The target is a DUF3194 domain-containing protein from a Candidatus Bathyarchaeota archaeon.

Target sequence: MEKSLPELTPERLEEICLLAEEAARNYVLSRFPAKRVENLNVIVETSVEEQLNITVEVELTLSPLMREADAKKVADEAVKHAFAEVEKYLRELK

Starting minibinder: SLELEEVEVEVEVEEEDGRLYVRVRERSTAAVPASERAAPTPVFRVSRNNGKASEAPRLRLLQ

The two are predicted to dock like this:
């Protein structure tokens, strides 16, 4: 079935940014106790030219005794989760 | 249906003074209709530092 993508207005690009940022942040905070998270910076950028471009960045500082493998895994999962939520948003546009 | 395609991933991990620093950055793309093309293309950026008592995310339109 042929399906056209709905218009990606500036308002929708803004919504995508906010959605992705919130998704990544909530994921990190769902995986680590807040007191272990000394710093969490989530940065999302969106733009459209010939393609929709989305960049999600998670910077995370954890208190001593956190395992490096767990931290890397959770940060990667947070980014993946943000993109999954964006894909769901895009799929639901009409 | 629409699917994002991963095009770039950067991962940095550093331990310093007992603290663990992790940075993951990923860029993905999706096809858009030609009618969506505009010049200049707006860039939206949201960031929020949640170290302590963080507030709502800050949205900036970059030019």
């Amino acid at each position: 079935m042929e399906k056209s993508l709905p218009e990606l207005t500036p308002e929708r690009l803004e919504e995508i940014c906010l959605l992705a940022e919130e998704a990544a942040r909530n994921y990190v905070l769902s995986r680590f106790p807040a007191k272990r998270v000394e710093n969490l910076n989530v940065i999302v950028e969106t733009s459209v030219e010939e393609q929709l471009n989305i960049t999600v960045e998670v910077e995370l500082t954890l208190s001593p005794l956190m395992r490096e493998a767990d931290a890397k895994k959770v940060a990667d999962e947070a980014v993946k989760h943000a993109f999954a939520e964006v894909e769901k948003y895009l799929r639901e546009l009409k | 249906s629409l699917e994002l395609e991963e095009v770039e991933v950067e991962v940095e991990v550093e331990e310093e003074d007992g603290r663990l620093y992790v940075r993951v950055r990923e860029r993905s793309t999706a096809a858009v209709p030609a009618s969506e093309r505009a010049a200049p293309t707006p860039v939206f950026r949201v960031s929020r530092n949640n170290g302590k008592a963080s507030e709502a995310p800050r949205l900036r339109l970059l030019q």

Every structure and binding outcome described here is predicted by computation, and none is measured.

The first candidate is P42S+R45M+V46M. Binder P42 grazes target T46 and S47, R45 forms a salt bridge with target E45, and V46 rests on target C17, L18 and E21. If the binder takes on these swaps, its engagement is predicted to be preserved, so the starting design stays. M45 inherits the contacts of V46, including backbone pairing with target V44, while M46 moves to target I43. The strand apparently slips by one residue, keeping a nonpolar side chain against the helix.

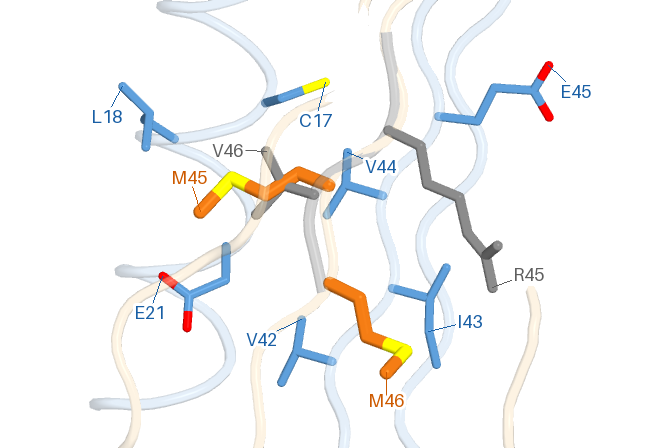
R45M and V46M beside target C17, L18, E21, I43 and E45, with old side chains gray, new ones orange and target residues blue. Here and below, any dashes link polar atoms that lie close in one sampled model; only those that persist from model to model count as bonds in the text.

In V22L+E26R+V32N, binder V22 starts against target A71, E26 bridges to target K80 near D76, and V32 touches target L5, L8, Q51 and L52. The variant is expected to equal the best design so far and is set aside. L22 adds packing on target L60, L62 and K72, whereas N32 loses the leucine contacts. R26 bridges to target D76 but sits near K80, so the charge reversal probably just exchanges attractive and repulsive partners.

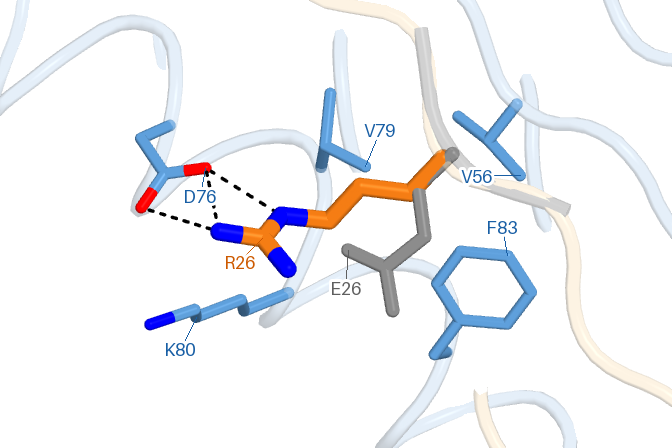
E26R with target D76, V79, K80 and F83.

R19E reverses the charge of a binder arginine that touches target T61 and forms a salt bridge with target E38. Once the swap is made, the modelled interaction is about as strong as before, and the arginine stays. E19 retains only the T61 contact, suggesting that the bridge contributes little.

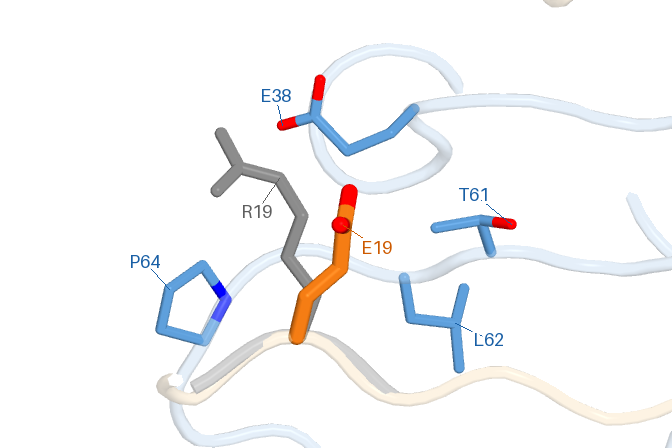
R19E with target E38, T61, L62 and P64.

Next comes V24L+V32L+R45I. Binder V24 lies against target A75, D76 and V79, loop residue V32 against target L5, L8, Q51 and L52, and R45 against target I43 and E45. Predicted affinity is flat, and the swaps are dropped. L24 keeps the same partners, L32 adds target V48, and I45 gives up the salt bridge and the I43 contact. Both valine sites seem to have room for leucine.

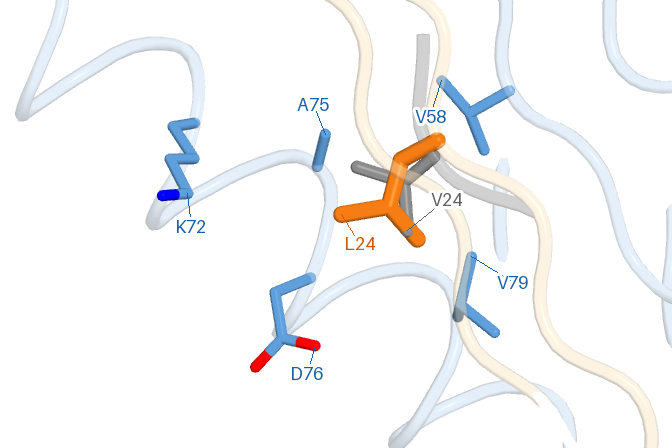
V24L with target V58, A75, D76 and V79.

S28H+V46T+P57M alters binder S28, which touches target F83, and V46 and P57, which both touch target L18. By the model's reckoning, this variant binds about as well as the starting design, which remains in place. H28 keeps its partners, while M57 has no steady contact. T46 hydrogen-bonds to target E21 and pairs with the backbone of target V42 instead of V44, suggesting that the strand again accommodates change by sliding.

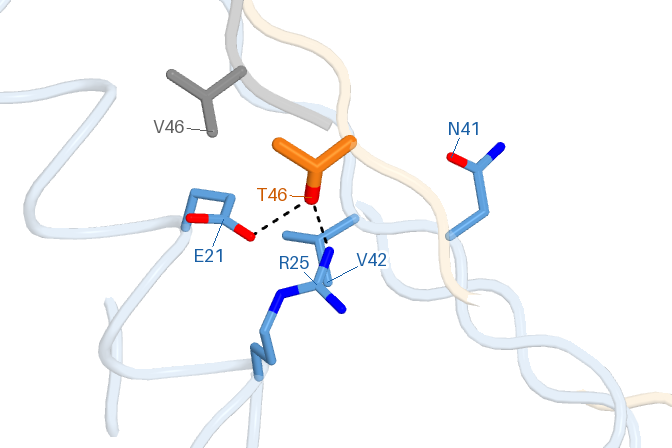
V46T with target E21, R25, N41 and V42, the old binder laid onto the new pose.

F44I replaces a binder phenylalanine that lies against target P10, L13 and E14 and pairs with the backbone of target T46. When introduced into this binder, the swap improves predicted binding, and the candidate becomes the best design so far. I44 keeps the backbone pairing and trades target P10 for C17. Its branched side chain favors strand geometry and may fit against the helix better than the flat ring.

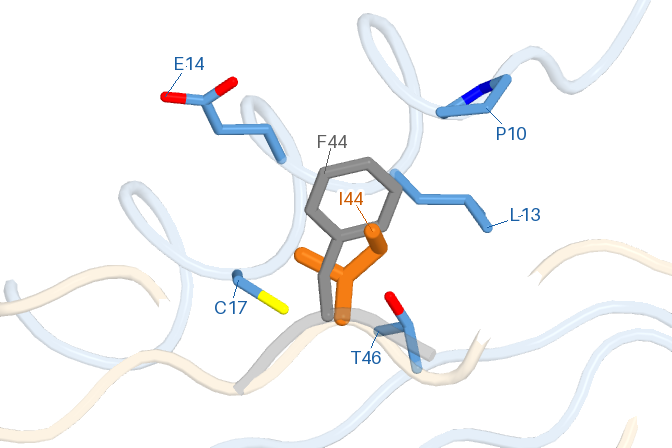
F44I with target P10, L13, E14, C17 and T46.

With F44I carried forward, E26D shortens the binder glutamate that bridges to target K80. Engagement is predicted to hold steady, and the swap is not kept. D26 loses the bridge but also escapes the like charge of target D76, changes that may cancel. Backbone pairing with target V56 and packing against V79 and F83 persist.

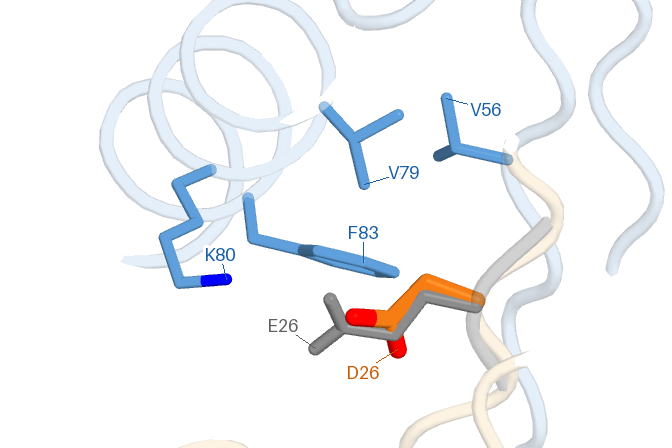
E26D with target V56, V79, K80 and F83.

V46R+S47N+N50Q changes one binder strand, where V46 meets target C17, L18 and E21, S47 meets target I43, and N50 meets target N39 and L40. The variant is expected to fall short of the best design so far and is discarded. R46 and N47 keep their partners, Q50 retains only backbone pairing, and binder P57 and L59 lose touch with the helix. A long, charged residue at 46 may crowd this partly nonpolar site, though its effect is not isolated.

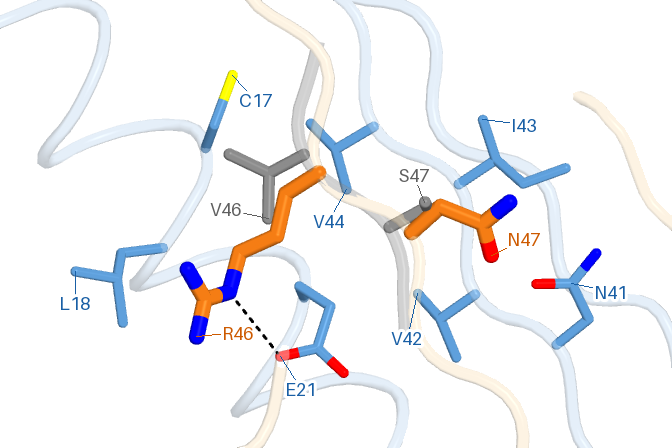
V46R and S47N with target C17, L18, E21, I43 and V44.

G51V adds a side chain at a binder loop position with no steady target contact. With this swap made, the computed interaction is about as strong as before, and glycine stays. V51 reaches target V37 and N39, but the added contacts bring no evident benefit.

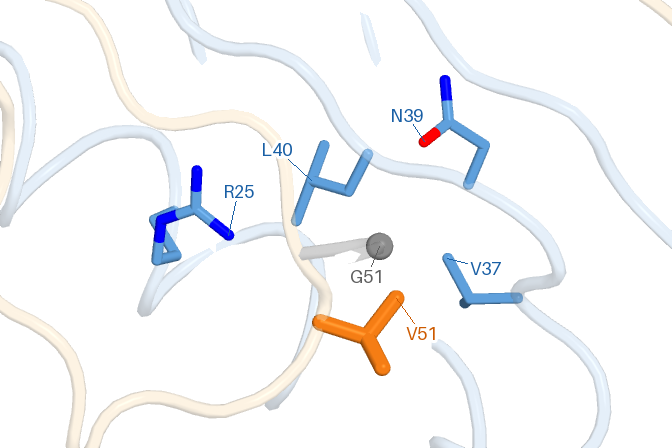
G51V with target R25, V37, N39 and L40, the old binder laid onto the new pose.

E36S replaces a binder loop glutamate that now only brushes target S4, L5 and P6. The affinity prediction stays level, and the swap is left behind. S36 merely grazes target V48, so neither residue appears to supply much grip.

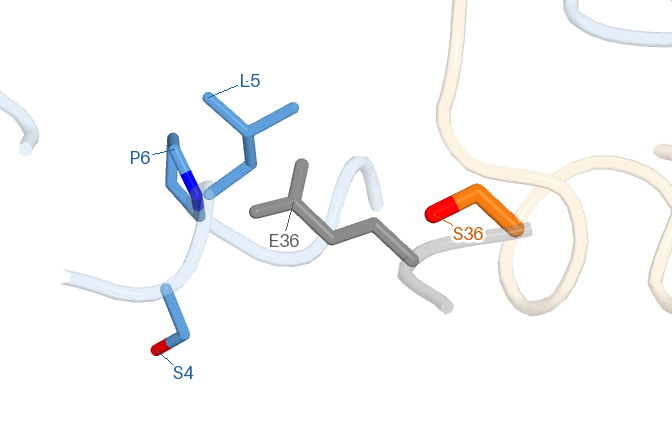
E36S with target S4, L5 and P6.

L20K puts a charge where binder L20 touches target A71 and pairs with the backbone of target L62. The model rates the variant on a par with the best design so far, which is retained. K20 keeps the pairing and hydrogen-bonds to the backbone of target M66, R67 and A69, plausibly offsetting the lost nonpolar contact.

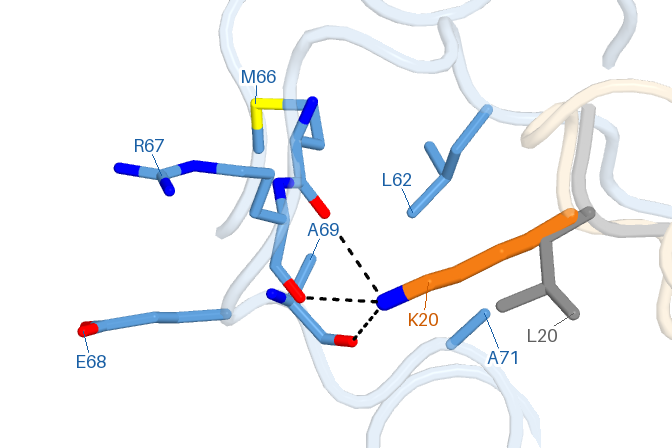
L20K with target L62, M66, R67, A69 and A71.

R19M returns to the binder arginine beside target E38 and T61. The swap has no appreciable effect on predicted binding and is not adopted. M19 lies against target E38, T61 and S63 without a salt bridge. Together with R19E, this suggests that the position needs no positive charge.

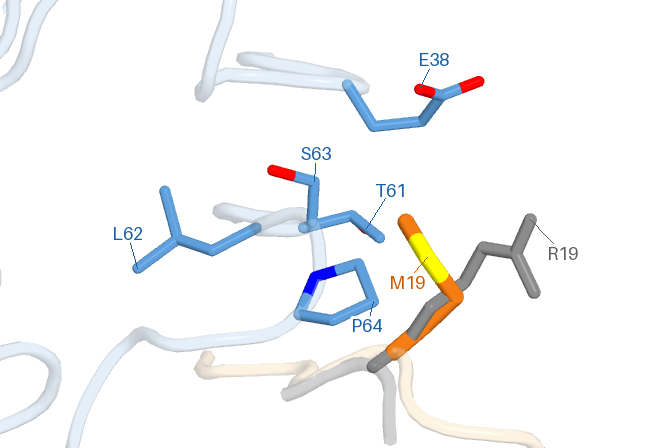
R19M with target E38, T61 and S63.

A38V enlarges a binder loop alanine that has no lasting contact with the target. If the binder takes it on, engagement is expected to be unchanged, so alanine remains. V38 touches target V48, a contact perhaps too peripheral to matter.

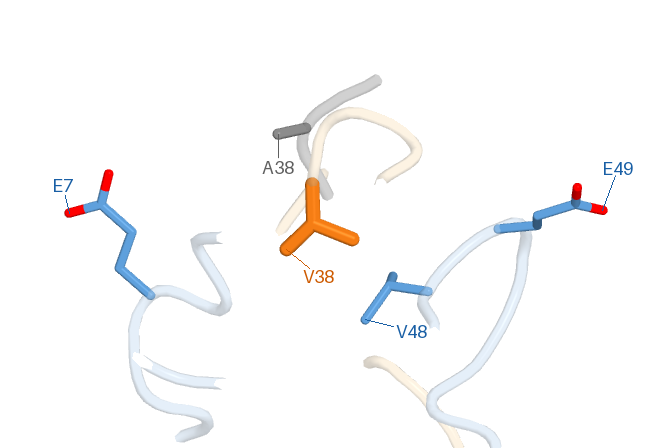
A38V with target E7, V48 and E49.

In R37T+V43H+V46M, binder R37 starts against target E50, V43 against target E45, and V46 against target C17, L18 and E21. The variant is expected to bind less well than the best design so far and is rejected. T37 has no steady contact, H43 moves to target S47, and M46 keeps the valine's partners. Binder T41 also loses its packing on target L13 and backbone pairing with target V48. Loosening of this loop may explain the decline, but no single swap can be blamed.

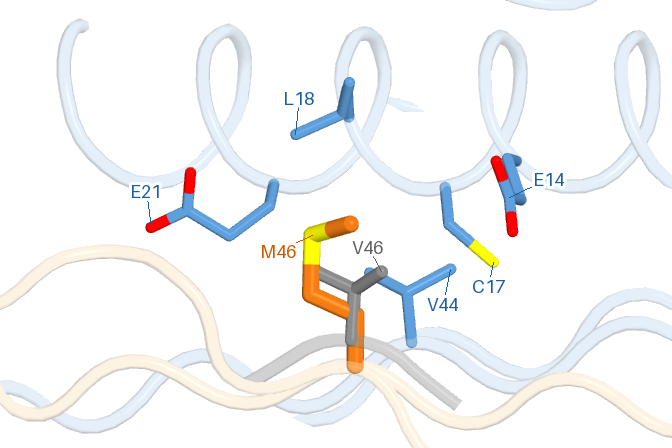
V46M with target C17, L18, E21 and V44.

N50D charges a binder asparagine that touches target N39 and hydrogen-bonds to the backbone of target L40. Once it is made, the predicted interaction is no stronger or weaker, and N50 stays. D50 keeps the backbone pairing and gains a salt bridge with target R25, which may only repay the lost N39 contact and side-chain hydrogen bond.

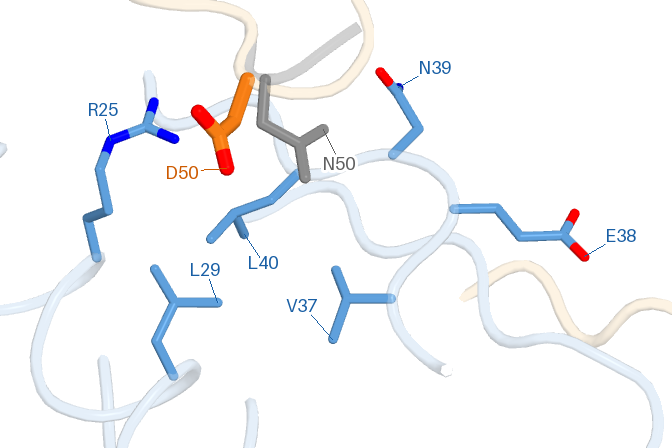
N50D with target R25, N39 and L40.

E3R reverses a charge near the binder's amino terminus, where E3 skims target E87. Computed affinity holds level, and the swap is dropped. R3 also makes only glancing contact, so the opposite charges probably never engage closely enough to help.

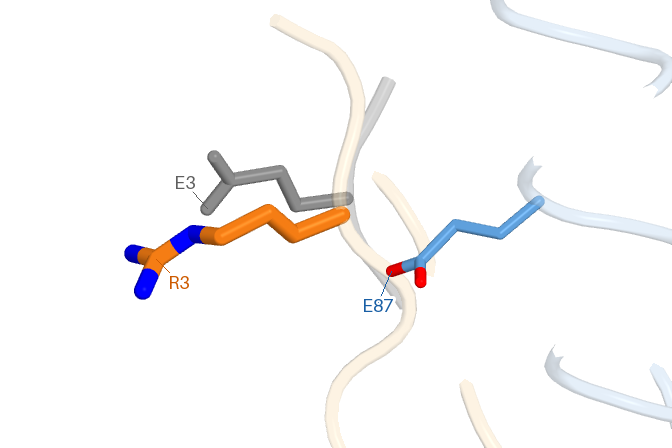
E3R with target E87.

E26K+N50R+L62Y alters binder E26, bridged to target K80, N50, paired with target L40, and L62, in faint contact with target E45. By the model's estimate, the variant matches the best design so far and does not replace it. K26 bridges to target D76 but lies near K80, the same trade that arginine makes. R50 loses the backbone pairing, and Y62 has no steady contact. The contacts do not explain why these losses go unpenalized.

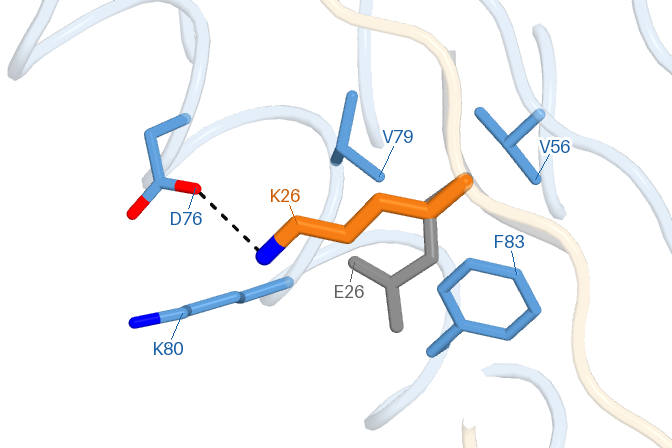
E26K with target D76, V79, K80 and F83.

In R27Y+T29V+E36A, binder R27 initially hydrogen-bonds to target N53, T29 touches target Q51 and N53, and E36 brushes the target's amino-terminal loop. Introduced together, the swaps improve predicted binding, and all join F44I in the best design so far. Y27 both hydrogen-bonds to and lies against target N53, while V29 keeps target Q51. A36 settles against target L5 and L8 and forms a backbone hydrogen bond with L8. A small nonpolar residue may let the loops close together, and tyrosine and valine both suit strands, but the credit cannot be divided.

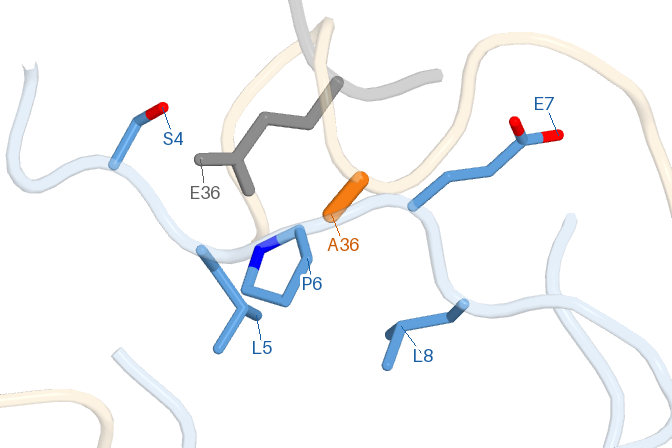
E36A with target L5, P6, E7 and L8.

A36S+I44G+R48K changes binder A36, against target L5 and L8, I44, against target P10, L13, E14 and C17, and R48, which bridges to target E21 and touches R25. With these swaps, engagement is predicted to be severely impaired, and the candidate is discarded. S36 loses the hold on target L8, and G44 keeps its backbone pairing but none of the helix packing. K48 preserves the salt bridge but no longer packs against or hydrogen-bonds to target R25. Emptying the site at 44 and releasing the loop are plausible causes, though neither is tested alone.

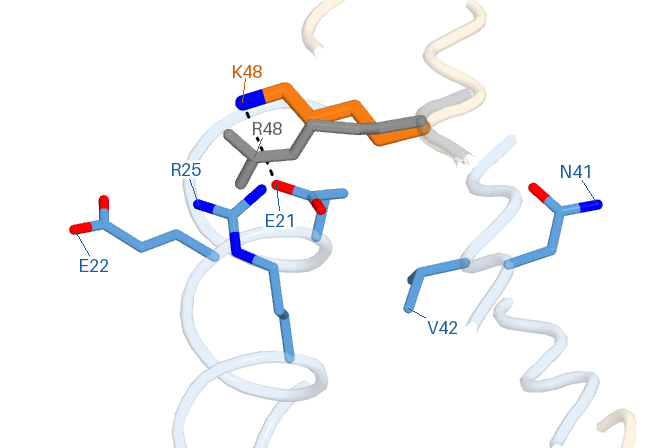
R48K with target E21, R25 and V42.

The best design overall carries R27Y+T29V+E36A+F44I. It is predicted to bind far better than the starting design, and its interface is modelled with confidence.

Final sequence: SLELEEVEVEVEVEEEDGRLYVRVREYSVAAVPASARAAPTPVIRVSRNNGKASEAPRLRLLQ

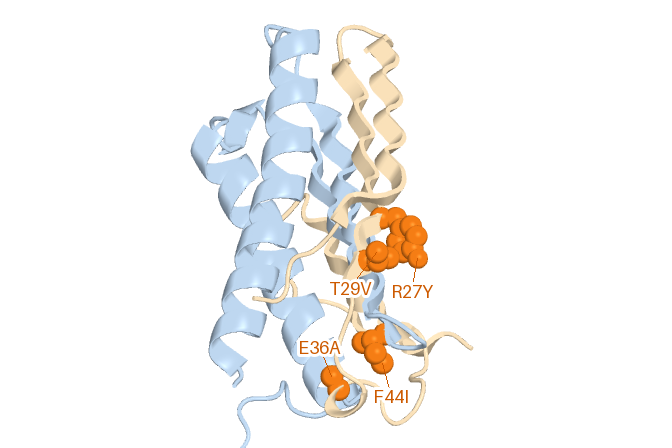
The whole final complex, with the target pale blue, the binder pale orange and side chains that differ from the start as orange spheres.

The predictions favor a binder that pairs backbone to backbone with two target strands. Binder residues 20 to 30 run along target L62 to L52, and residues 44 to 50 along target T46 to L40. Nonpolar side chains then cover the neighboring helices: binder L4 meets target F83 and V86, V22 and V24 meet target A71, A75 and V79, and I44 and V46 cover the stretch from target P10 to E21. Leucine is tolerated at 22 and 24. Isoleucine at 44 is the only swap that helps when made alone, while Y27, V29 and A36 are favored as a set, with the alanine holding the target's amino-terminal loop.

Changing charge at binder positions 3, 19, 20, 26 or 50 brings no predicted gain, even where a new salt bridge forms. The combinations to avoid are those that strip the side chain from 44, loosen the loop around 36 to 41, or press a long side chain at 46 against the helix. These warnings all rest on grouped swaps, but they suggest keeping compact nonpolar residues at 36, 44 and 46, with the surrounding backbone pairing intact.